The antibody Fv studied here covers a largely helical surface of phosphofructokinase from Prochlorococcus, where hydrophobic side chains lie among charged ones. All structures and binding effects below are computed predictions rather than bench measurements.

Target sequence: MKIVHLVISGLFAIMLWWQYPVLASEEIEFKTYMNSWNENIEKASRYLKEAEAEFKRGDELQGCVKQRQAAKYGIKGTESLIKAFEISESTSDLSNIQSGLDKWKELRDFC

Starting design: VH: QVQLLESGGKLVKPGGSLRLSCAASGFTFSSYSMIWIRQAPGKGLEWISYIFGSNGRAIYADSLMGRFTISRDNAKNSLYLQMNSLRTEDTAVYYCAREPINSDGRTFITFAIDHWGQGTLVTVSS VL: DIVMTQSPLSLPVTPGEPASISCRSSQSFMPYFGRNLLEWYLQKPGQSPQLLIYLVSNRASGVPDRFSGSGSGTDFTLKISRVEAEDAGVYYCMQNDLFPATFGGGTKVEIK

This is the structural model for those sequences.
């Protein structure tokens, strides 16, 4: 089974994973992790915007609360993505995904 | 006031070694990821190495071919670049740079490079 | 590695006129952090680079509103609505989504 690294805009790269065969016993698990990634990164993005709004109006305590919430979901989502890539044996991107996980953890710990 | 001051740049012969330093002040150094960026004379910017604040994990551009090592000493607020097996194409101004989590006085959460040192010149020539 | 290609390489501009700089990536990159970490830097003659734009379109502190960034996918643009003499220098785009982060080749903006 070949994994083709096709570089297109944003979410299209994620859609290509739906086109590649995964063993039937692993297909449900893979989809579960990909859905978890999508849901958690959307929440993380919303909390990032909320943190920025709080910082903009000068409320550092609430900004940090929202920032830690964003990081919580960013970590959870990114860990789910790592699991999905391990199932599909897409190892070429794991270093970059791990670096994204490290950035979420730095965001959590900064405050 | 955030300050980054590079030092250690000098003339070295090909095959030689050199250690660059960057002294940081005006911020909690251990909380920030740090970057080395170089610029050959008359050329563009090249990102060469990165070190995380939280766990010290290092990332390198492939062009270095394992010849350079980034490190930090959080107790001394210092960033280092150990350069070995130097080649003439390593001749450049080397910049120390900071990647904050927030920029614009905590207005936005970014990972953009918000402060650069003045650079230190490394010349590799026979 | 992602190659960032800027055009034009050199951009002579009459003061008061608009300027536009293109930055194109060799591949679409997935924003694993949930945000597009695409930045623009200006290096004035004899100086270190300085941040102009982060997250595609946000101006850094102290950057005049004549600077604007836009784009998505593989295509990004920096615009200066009315070029002033102090805008002279080399402009670099950079992607910071995928390691190693990579700069564009630069666009030299010259007044006149």
């Amino acid at each position: 089974m070949k994994i083709v690294h096709l570089v297109i805009s944003g979410l299209f790269a994620i859609m290509l994973w739906w086109q590649y065969p995964v063993l039937a016993s692993e297909e449900i698990e893979f989809k579960t992790y990909m859905n978890s990634w999508n849901e958690n990164i959307e929440k993380a993005s919303r909390y990032l915007k909320e943190a920025e709004a709080e910082f903009k109006r000068g409320d550092e305590l609430q900004g940090c609360v929202k920032q830690r919430q964003a990081a919580k979901y960013g970590i959870k989502g990114t860990e789910s993505l790592i699991k999905a890539f391990e199932i599909s044996e897409s190892t070429s991107d794991l270093s970059n995904i791990q670096s994204g996980l490290d950035k979420w953890k730095e965001l959590r710990d900064f405050c | 006031q955030v300050q980054l001051l590079e030092s250690g740049g000098k003339l070295v012969k090909p095959g030689g070694s050199l250690r660059l330093s960057c002294a940081a002040s005006g911020f909690t150094f251990s909380s920030y990821s740090m970057i080395w960026i170089r610029q050959a004379p008359g050329k563009g910017l090249e990102w060469i190495s990165y070190i995380f604040g939280s766990n010290g994990r290092a990332i390198y551009a492939d062009s270095l071919m394992g010849r350079f090592t980034i490190s930090r000493d959080n107790a001394k607020n210092s960033l280092y670049l150990q350069m070995n097996s130097l080649r003439t194409e390593d001749t450049a101004v080397y910049y120390c740079a900071r990647e904050p989590i927030n920029s614009d006085g905590r207005t936005f959460i970014t990972f953009a490079i918000d402060h650069w040192g003045q650079g230190t010149l490394v010349t590799v020539s026979s | 590695d992602i190659v960032m290609t800027q055009s034009p390489l050199s951009l002579p501009v009459t003061p008061g006129e608009p300027a536009s700089i293109s930055c194109r990536s060799s591949q679409s990159f997935m924003p694993y952090f949930g945000r597009n970490l695409l930045e623009w830097y200006l290096q004035k003659p004899g100086q270190s680079p300085q941040l102009l734009i982060y997250l595609v379109s946000n101006r850094a502190s102290g950057v005049p509103d004549r600077f604007s960034g836009s784009g998505s996918g593989t295509d990004f643009t920096l615009k200066i609505s009315r070029v002033e003499a102090e805008d002279a220098g080399v402009y670099y785009c950079m992607q910071n989504d995928l390691f190693p982060a990579t700069f564009g080749g630069g666009t030299k903006v010259e007044i006149k």

Residues are numbered sequentially along each chain, not by an antibody scheme. Antibody residues are marked heavy or light, and unmarked residues belong to the target. Each step mutates the parent, the best design so far, and is compared with it.

## Step 1: Heavy CDR-H2

Heavy R57S removes an arginine that forms a salt bridge with D102 and a hydrogen bond to S99. The variant is predicted to bind far more loosely than the parent and is dropped. It cannot be placed reliably, so its contacts are unknown, but serine probably lacks the reach and charge to engage D102.

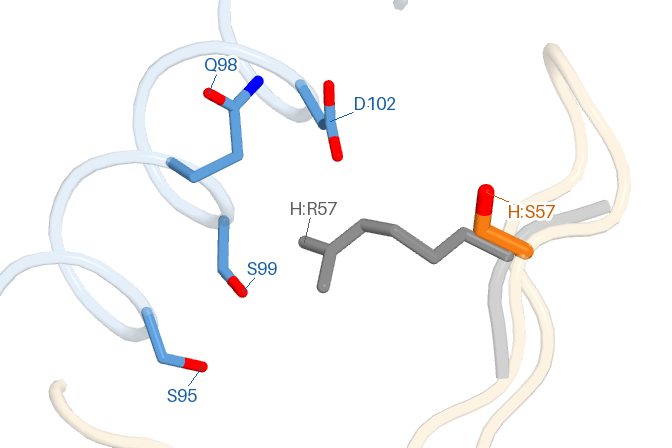
Heavy R57S, laid onto the parent's pose near S99 and D102, with the old side chain gray, the new one orange and target residues blue. Only one of the repeated predictions is pictured each time, with dashes for its possible hydrogen bonds; a bond that most other predictions lack is treated as absent in the text.

## Step 2: Three loops

Heavy I109L alters a residue touching L48, E52, F55, Q67 and L107. Light Y32L replaces a ring against L81, N96 and I97, while light A101Y changes a residue without steady contact. The modelled interaction benefits, and all three mutations carry forward.

Heavy L109 retains only L48, light L32 makes a backbone hydrogen bond to W104, and light Y101 hydrogen-bonds to K103. The longer tyrosine may help by reaching the lysine, though no mutation can be credited alone.

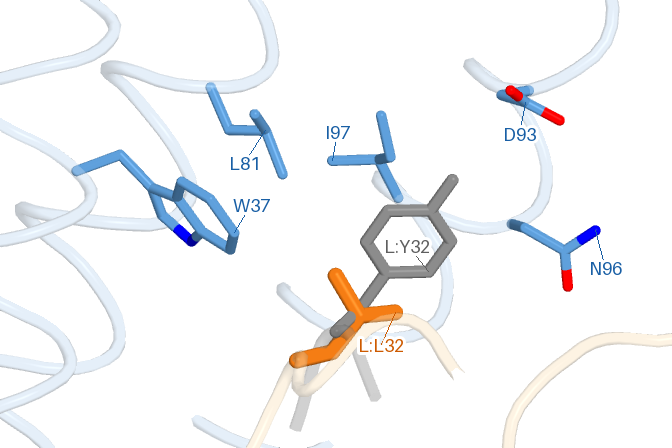
Light Y32L, with W37, L81, N96 and I97.

## Step 3: Heavy CDR-H3

Heavy I101Y changes a residue lying against E106 and L107, and heavy D104S changes one with no lasting contact. Predicted binding improves, making this the new parent.

The tyrosine also reaches F110, heavy S104 grazes E60, and heavy N102 gains Q67. Added aromatic contact could explain the gain, as could removing a negative charge near E60.

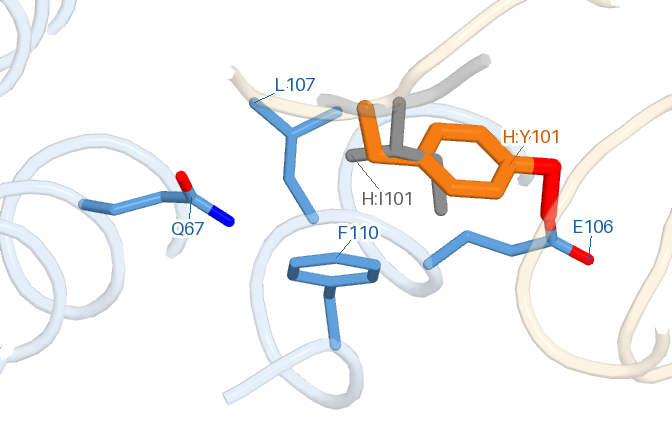
Heavy I101Y, with Q67, E106, L107 and F110.

## Step 4: Both CDR3 loops

Heavy Y101S removes the ring against E106, L107 and F110. Heavy R106Q changes a residue skimming F55 through G58, and light Y101R replaces a hydrogen-bond partner of K103. The variant is predicted to bind less avidly than the parent, which stays.

Heavy S101 hydrogen-bonds to E106, but the other two new residues find no steady partner. Placing arginine near the positive K103 may be part of the cost.

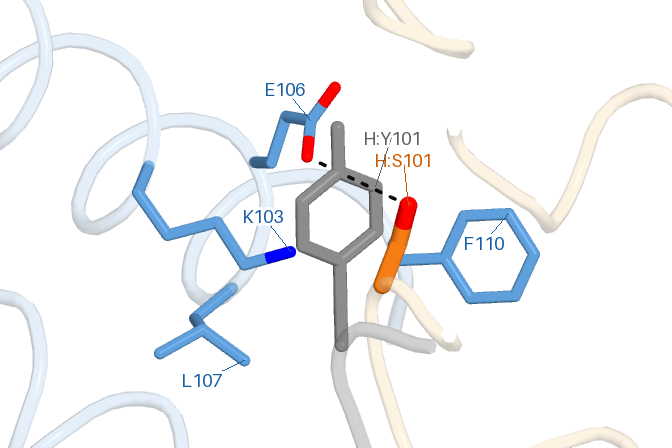
Heavy Y101S, with K103, E106, L107 and F110.

## Step 5: Light CDR-L1 and CDR-L3

Light S28M changes a contact with W17. Light F99Q replaces a residue that rests on S99 and K103 and bonds through its backbone to N96. The model predicts looser binding, so neither is kept.

Light Q99 adds hydrogen bonds to S95 and S99 but leaves K103, and light M28 loses W17. The new bonds apparently fail to offset the changes elsewhere.

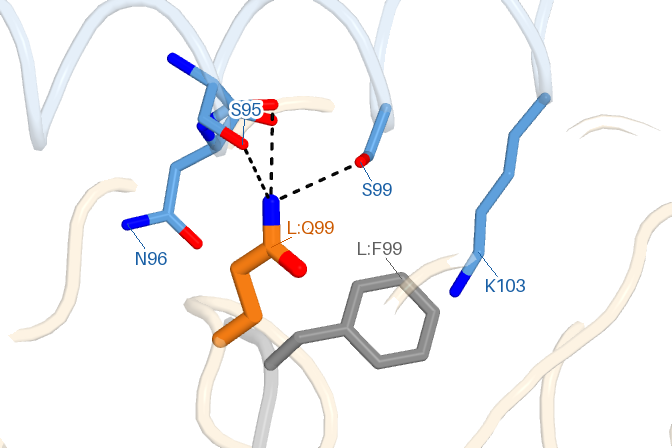
Light F99Q, with S95, N96, S99 and K103.

## Step 6: Neighbors in CDR-H3

Heavy Y101I restores isoleucine against E106, L107 and F110. Heavy N102I replaces an amide that touches F55, Q67 and F110 and hydrogen-bonds to Q67. The predicted interaction suffers, and the parent stands.

Both isoleucines keep those neighbors, but the bond to Q67 disappears. Since isoleucine cannot stand in for a polar amide, that loss is a plausible contributor.

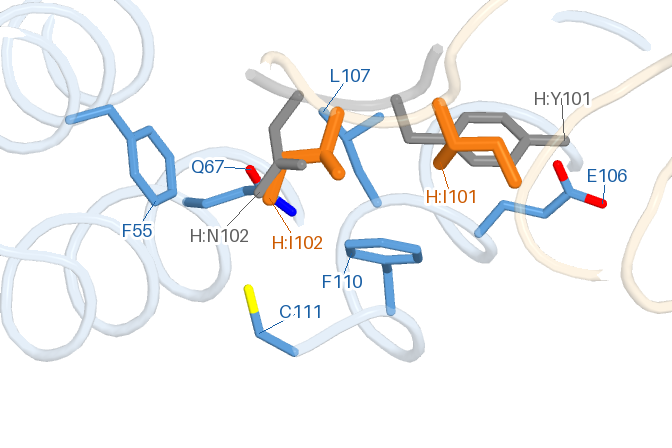
Heavy N102I and Y101I, with F55, Q67, E106, L107 and F110.

## Step 7: A pair in CDR-H2

Heavy F52W enlarges a ring lying on S99, D102, K103 and E106, while heavy R57Y replaces the salt-bridge partner of D102. Computed binding suffers greatly, and both are discarded.

The tryptophan misses K103, and the tyrosine only brushes D102. Together with step 1, this suggests that D102 needs a positive partner.

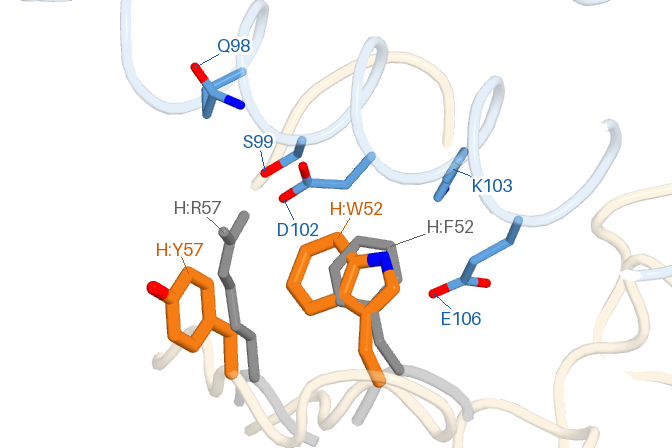
Heavy F52W and R57Y, with S99, D102, K103 and E106.

## Step 8: Across both chains

Heavy Y32S removes a ring touching F110, heavy E99R reverses a charge paired with K103, and light S28Y changes the W17 contact. The variant is expected to bind less avidly, leaving the parent in place.

Heavy S32 and light Y28 make no stable contact, and heavy R99 hardly meets K103. Trading a salt bridge for like charges probably contributes.

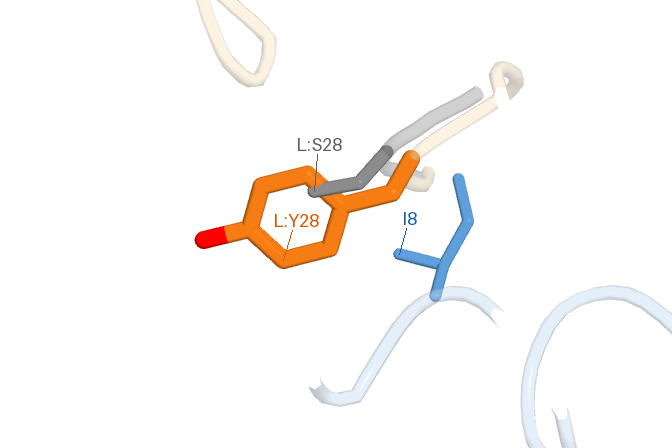
Light S28Y near I8, with the parent laid onto the new pose.

## Step 9: CDR-H3 and CDR-L1

Heavy F111S removes a ring against K103 and L107, and light S28E puts an acid where serine meets W17. Binding is predicted to be looser, and the variant is set aside.

Heavy S111 loses both partners, while light E28 only skims M15 and W18. Serine is probably too small to cover the leucine and the lysine's hydrocarbon stem.

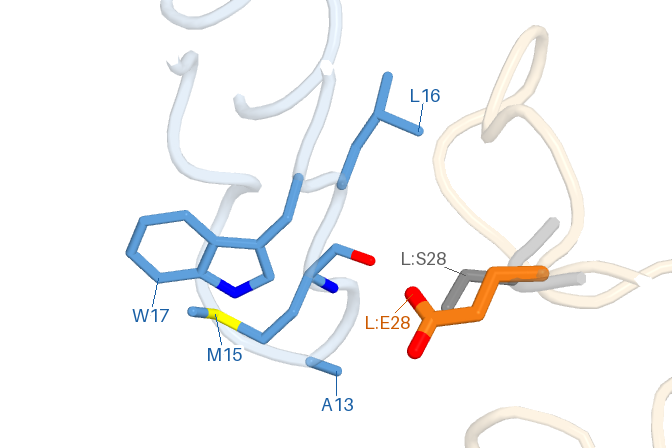
Light S28E, with M15, L16 and W17.

## Step 10: Light framework and CDR-L3

Light Y54R changes a framework residue grazing E52 and K56. Light F99N replaces the ring on S99 and K103. The modelled interaction suffers badly, so the parent is retained.

Light R54 has no steady contact. Light N99 keeps the backbone bond to N96 and hydrogen-bonds to S99, but leaves K103, and heavy E99 loses its salt bridge. These changes do not reveal which mutation is responsible.

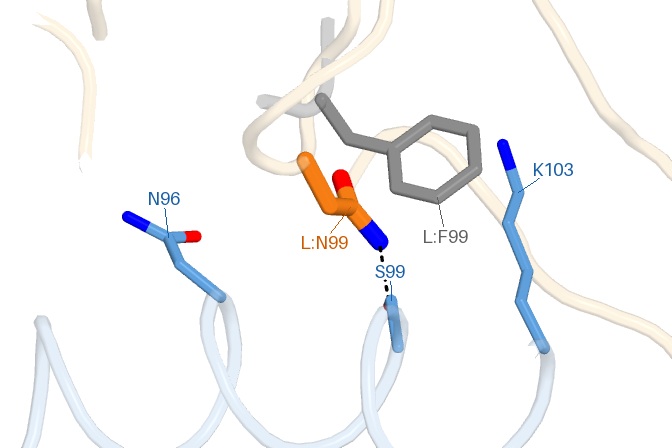
Light F99N, with N96, S99 and K103.

## Step 11: Heavy CDR-H1 and CDR-H2

Heavy S31F enlarges a residue against F110, and heavy I59V shortens one that just reaches S99. Predicted binding declines, and neither carries forward.

Heavy F31 still meets F110, but heavy V59 loses contact, and heavy Y32, Y50 and N102 each lose a partner. The added bulk may displace its neighbors.

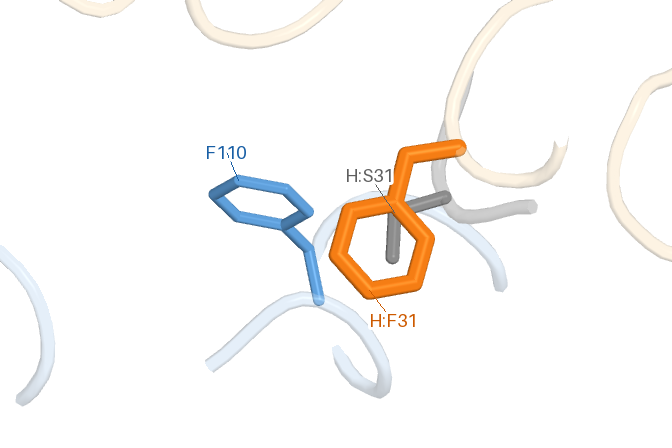
Heavy S31F beside F110.

## Step 12: CDR-H3 and CDR-L3

Heavy Y101I again replaces the ring on E106, L107 and F110. Heavy L109I reverts a residue now lacking steady contact, and light L98F enlarges one against N96. The variant is predicted to bind less avidly than the parent and is dropped.

Heavy I109 remains unengaged and light F98 keeps N96. Heavy I101 and Y32 both lose F110, which may account for part of the decline.

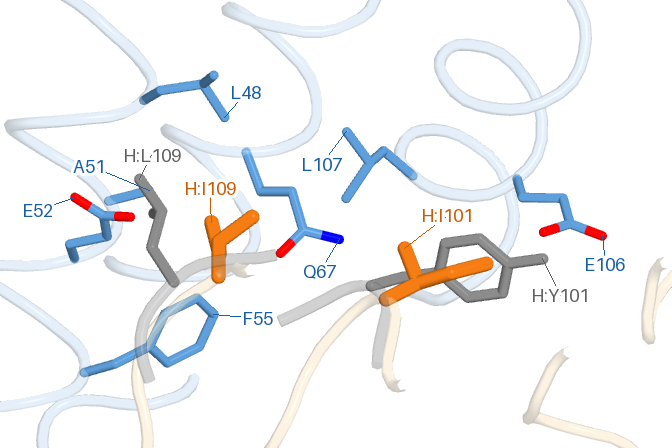
Heavy Y101I and L109I, with L48, E52, F55, E106 and L107.

## Step 13: Light CDR-L3

Light L98N replaces the leucine against N96 with a polar amide. The variant is predicted to bind more tightly and becomes the parent.

Light N98 only brushes N96, while light L32 now settles against N96 and I97. Some heavy-chain contacts fade. The mutation acts alone here, perhaps by giving the neighboring loop room, which would fit the result with bulkier phenylalanine.

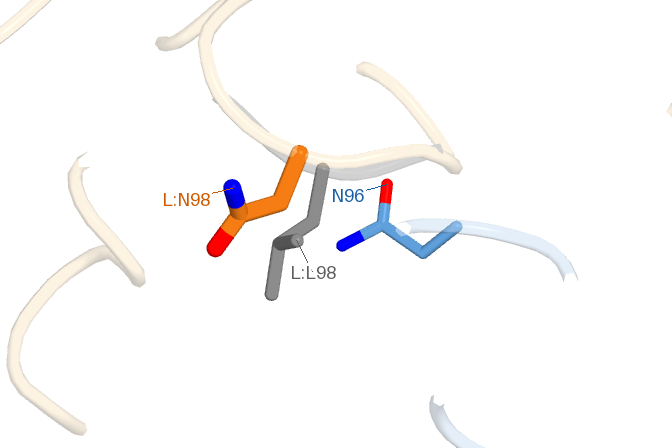
Light L98N beside N96.

## Step 14: Three heavy loops

Heavy S31D adds charge beside F110, heavy F52N removes the ring on D102, K103 and E106, and heavy F111W enlarges the one on K103 and L107. The computed interaction suffers severely, and the parent stays.

Heavy W111 keeps its partners, but heavy D31 barely reaches F110, and heavy N52 makes only a hydrogen bond to E106. That bond may be a poor substitute for phenylalanine's broad contact.

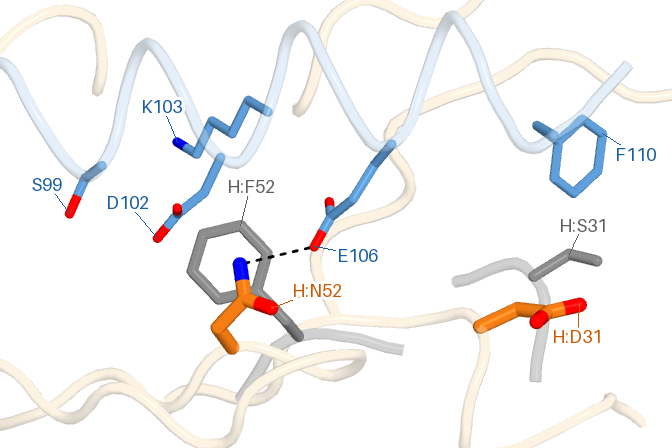
Heavy F52N and S31D, with D102, K103, E106 and F110.

## Step 15: Two light loops

Light L32Q changes the leucine against N96 and I97, whose backbone bonds to W104. Light N96D adds charge to a residue grazing K103. Predicted binding falls sharply, so both are rejected.

Light Q32 keeps only the backbone bond, light M30 also loses I97, and light D96 forms no salt bridge. Losing hydrophobic cover over I97 is a likely factor.

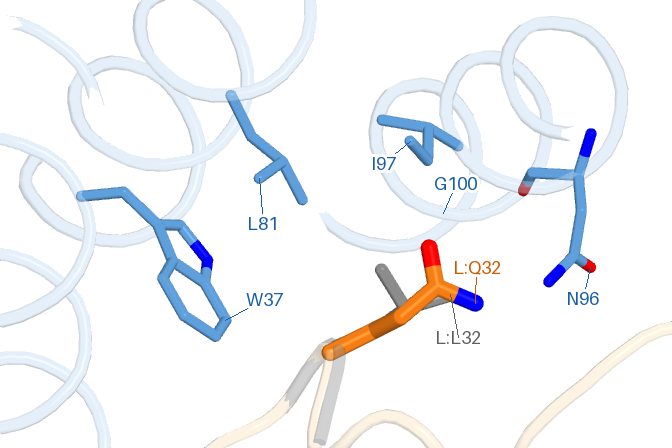
Light L32Q, with L81, N96, I97 and G100.

## Step 16: Heavy and light CDR3

Heavy Y101T replaces a ring now touching only E106, and light F99N again replaces the one on S99 and K103. The variant is expected to bind about as well as the parent, which is kept.

Heavy T101 grazes E106 and L107, while light N99 hydrogen-bonds to N96 and S99. Neither ring seems indispensable in this parent. That casts suspicion on light Y54R in step 10, although the backgrounds differ.

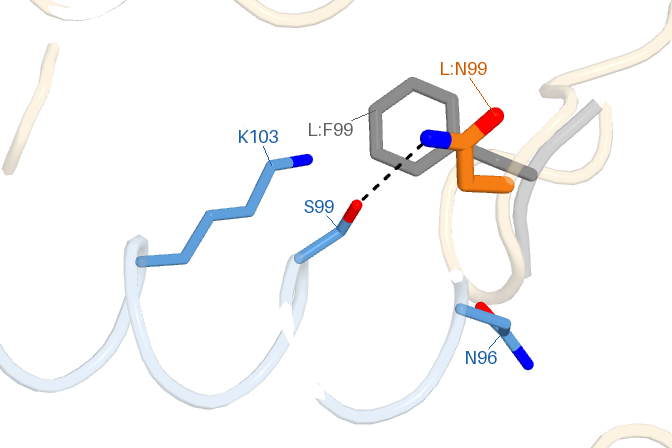
Light F99N, with N96, S99 and K103.

## What the target wants

The best design comes from step 13 and is predicted to bind far better than the start, with a confidently modelled interface. It carries heavy I101Y, D104S and I109L, and light Y32L, L98N and A101Y.

Final design: VH: QVQLLESGGKLVKPGGSLRLSCAASGFTFSSYSMIWIRQAPGKGLEWISYIFGSNGRAIYADSLMGRFTISRDNAKNSLYLQMNSLRTEDTAVYYCAREPYNSSGRTFLTFAIDHWGQGTLVTVSS VL: DIVMTQSPLSLPVTPGEPASISCRSSQSFMPLFGRNLLEWYLQKPGQSPQLLIYLVSNRASGVPDRFSGSGSGTDFTLKISRVEAEDAGVYYCMQNDNFPYTFGGGTKVEIK

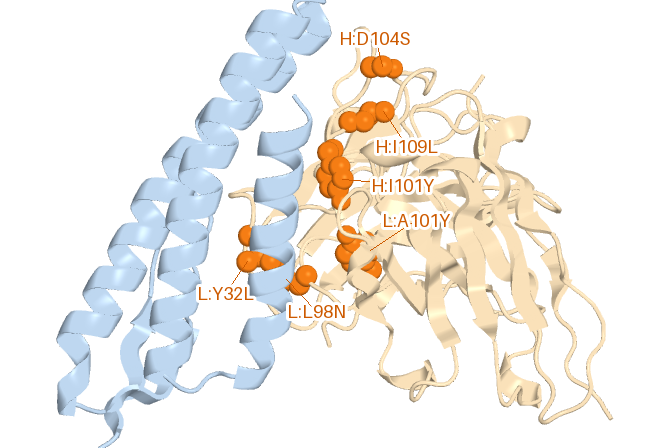
The final complex, with the target pale blue, the antibody pale orange and the mutated side chains as orange spheres.

The predictions favor complementary charges along the helix bearing D102 and K103: arginine at heavy 57 and, less certainly, glutamate at heavy 99. They favor phenylalanine at heavy 52 and 111 against K103 and its neighbors, tyrosine at light 101 to bond with K103, and an amide at heavy 102 for Q67. Near N96 and I97, they favor leucine at light 32 with asparagine at light 98. Light F33 on W104 and light R35 paired with E52 also carry the interface but were never varied.

The predictions argue against removing heavy R57, placing positive charge near K103, or making heavy 52, heavy 111 or light 32 polar. Only heavy R57S and light L98N were tested alone, so the other preferences are inferred from combined mutations.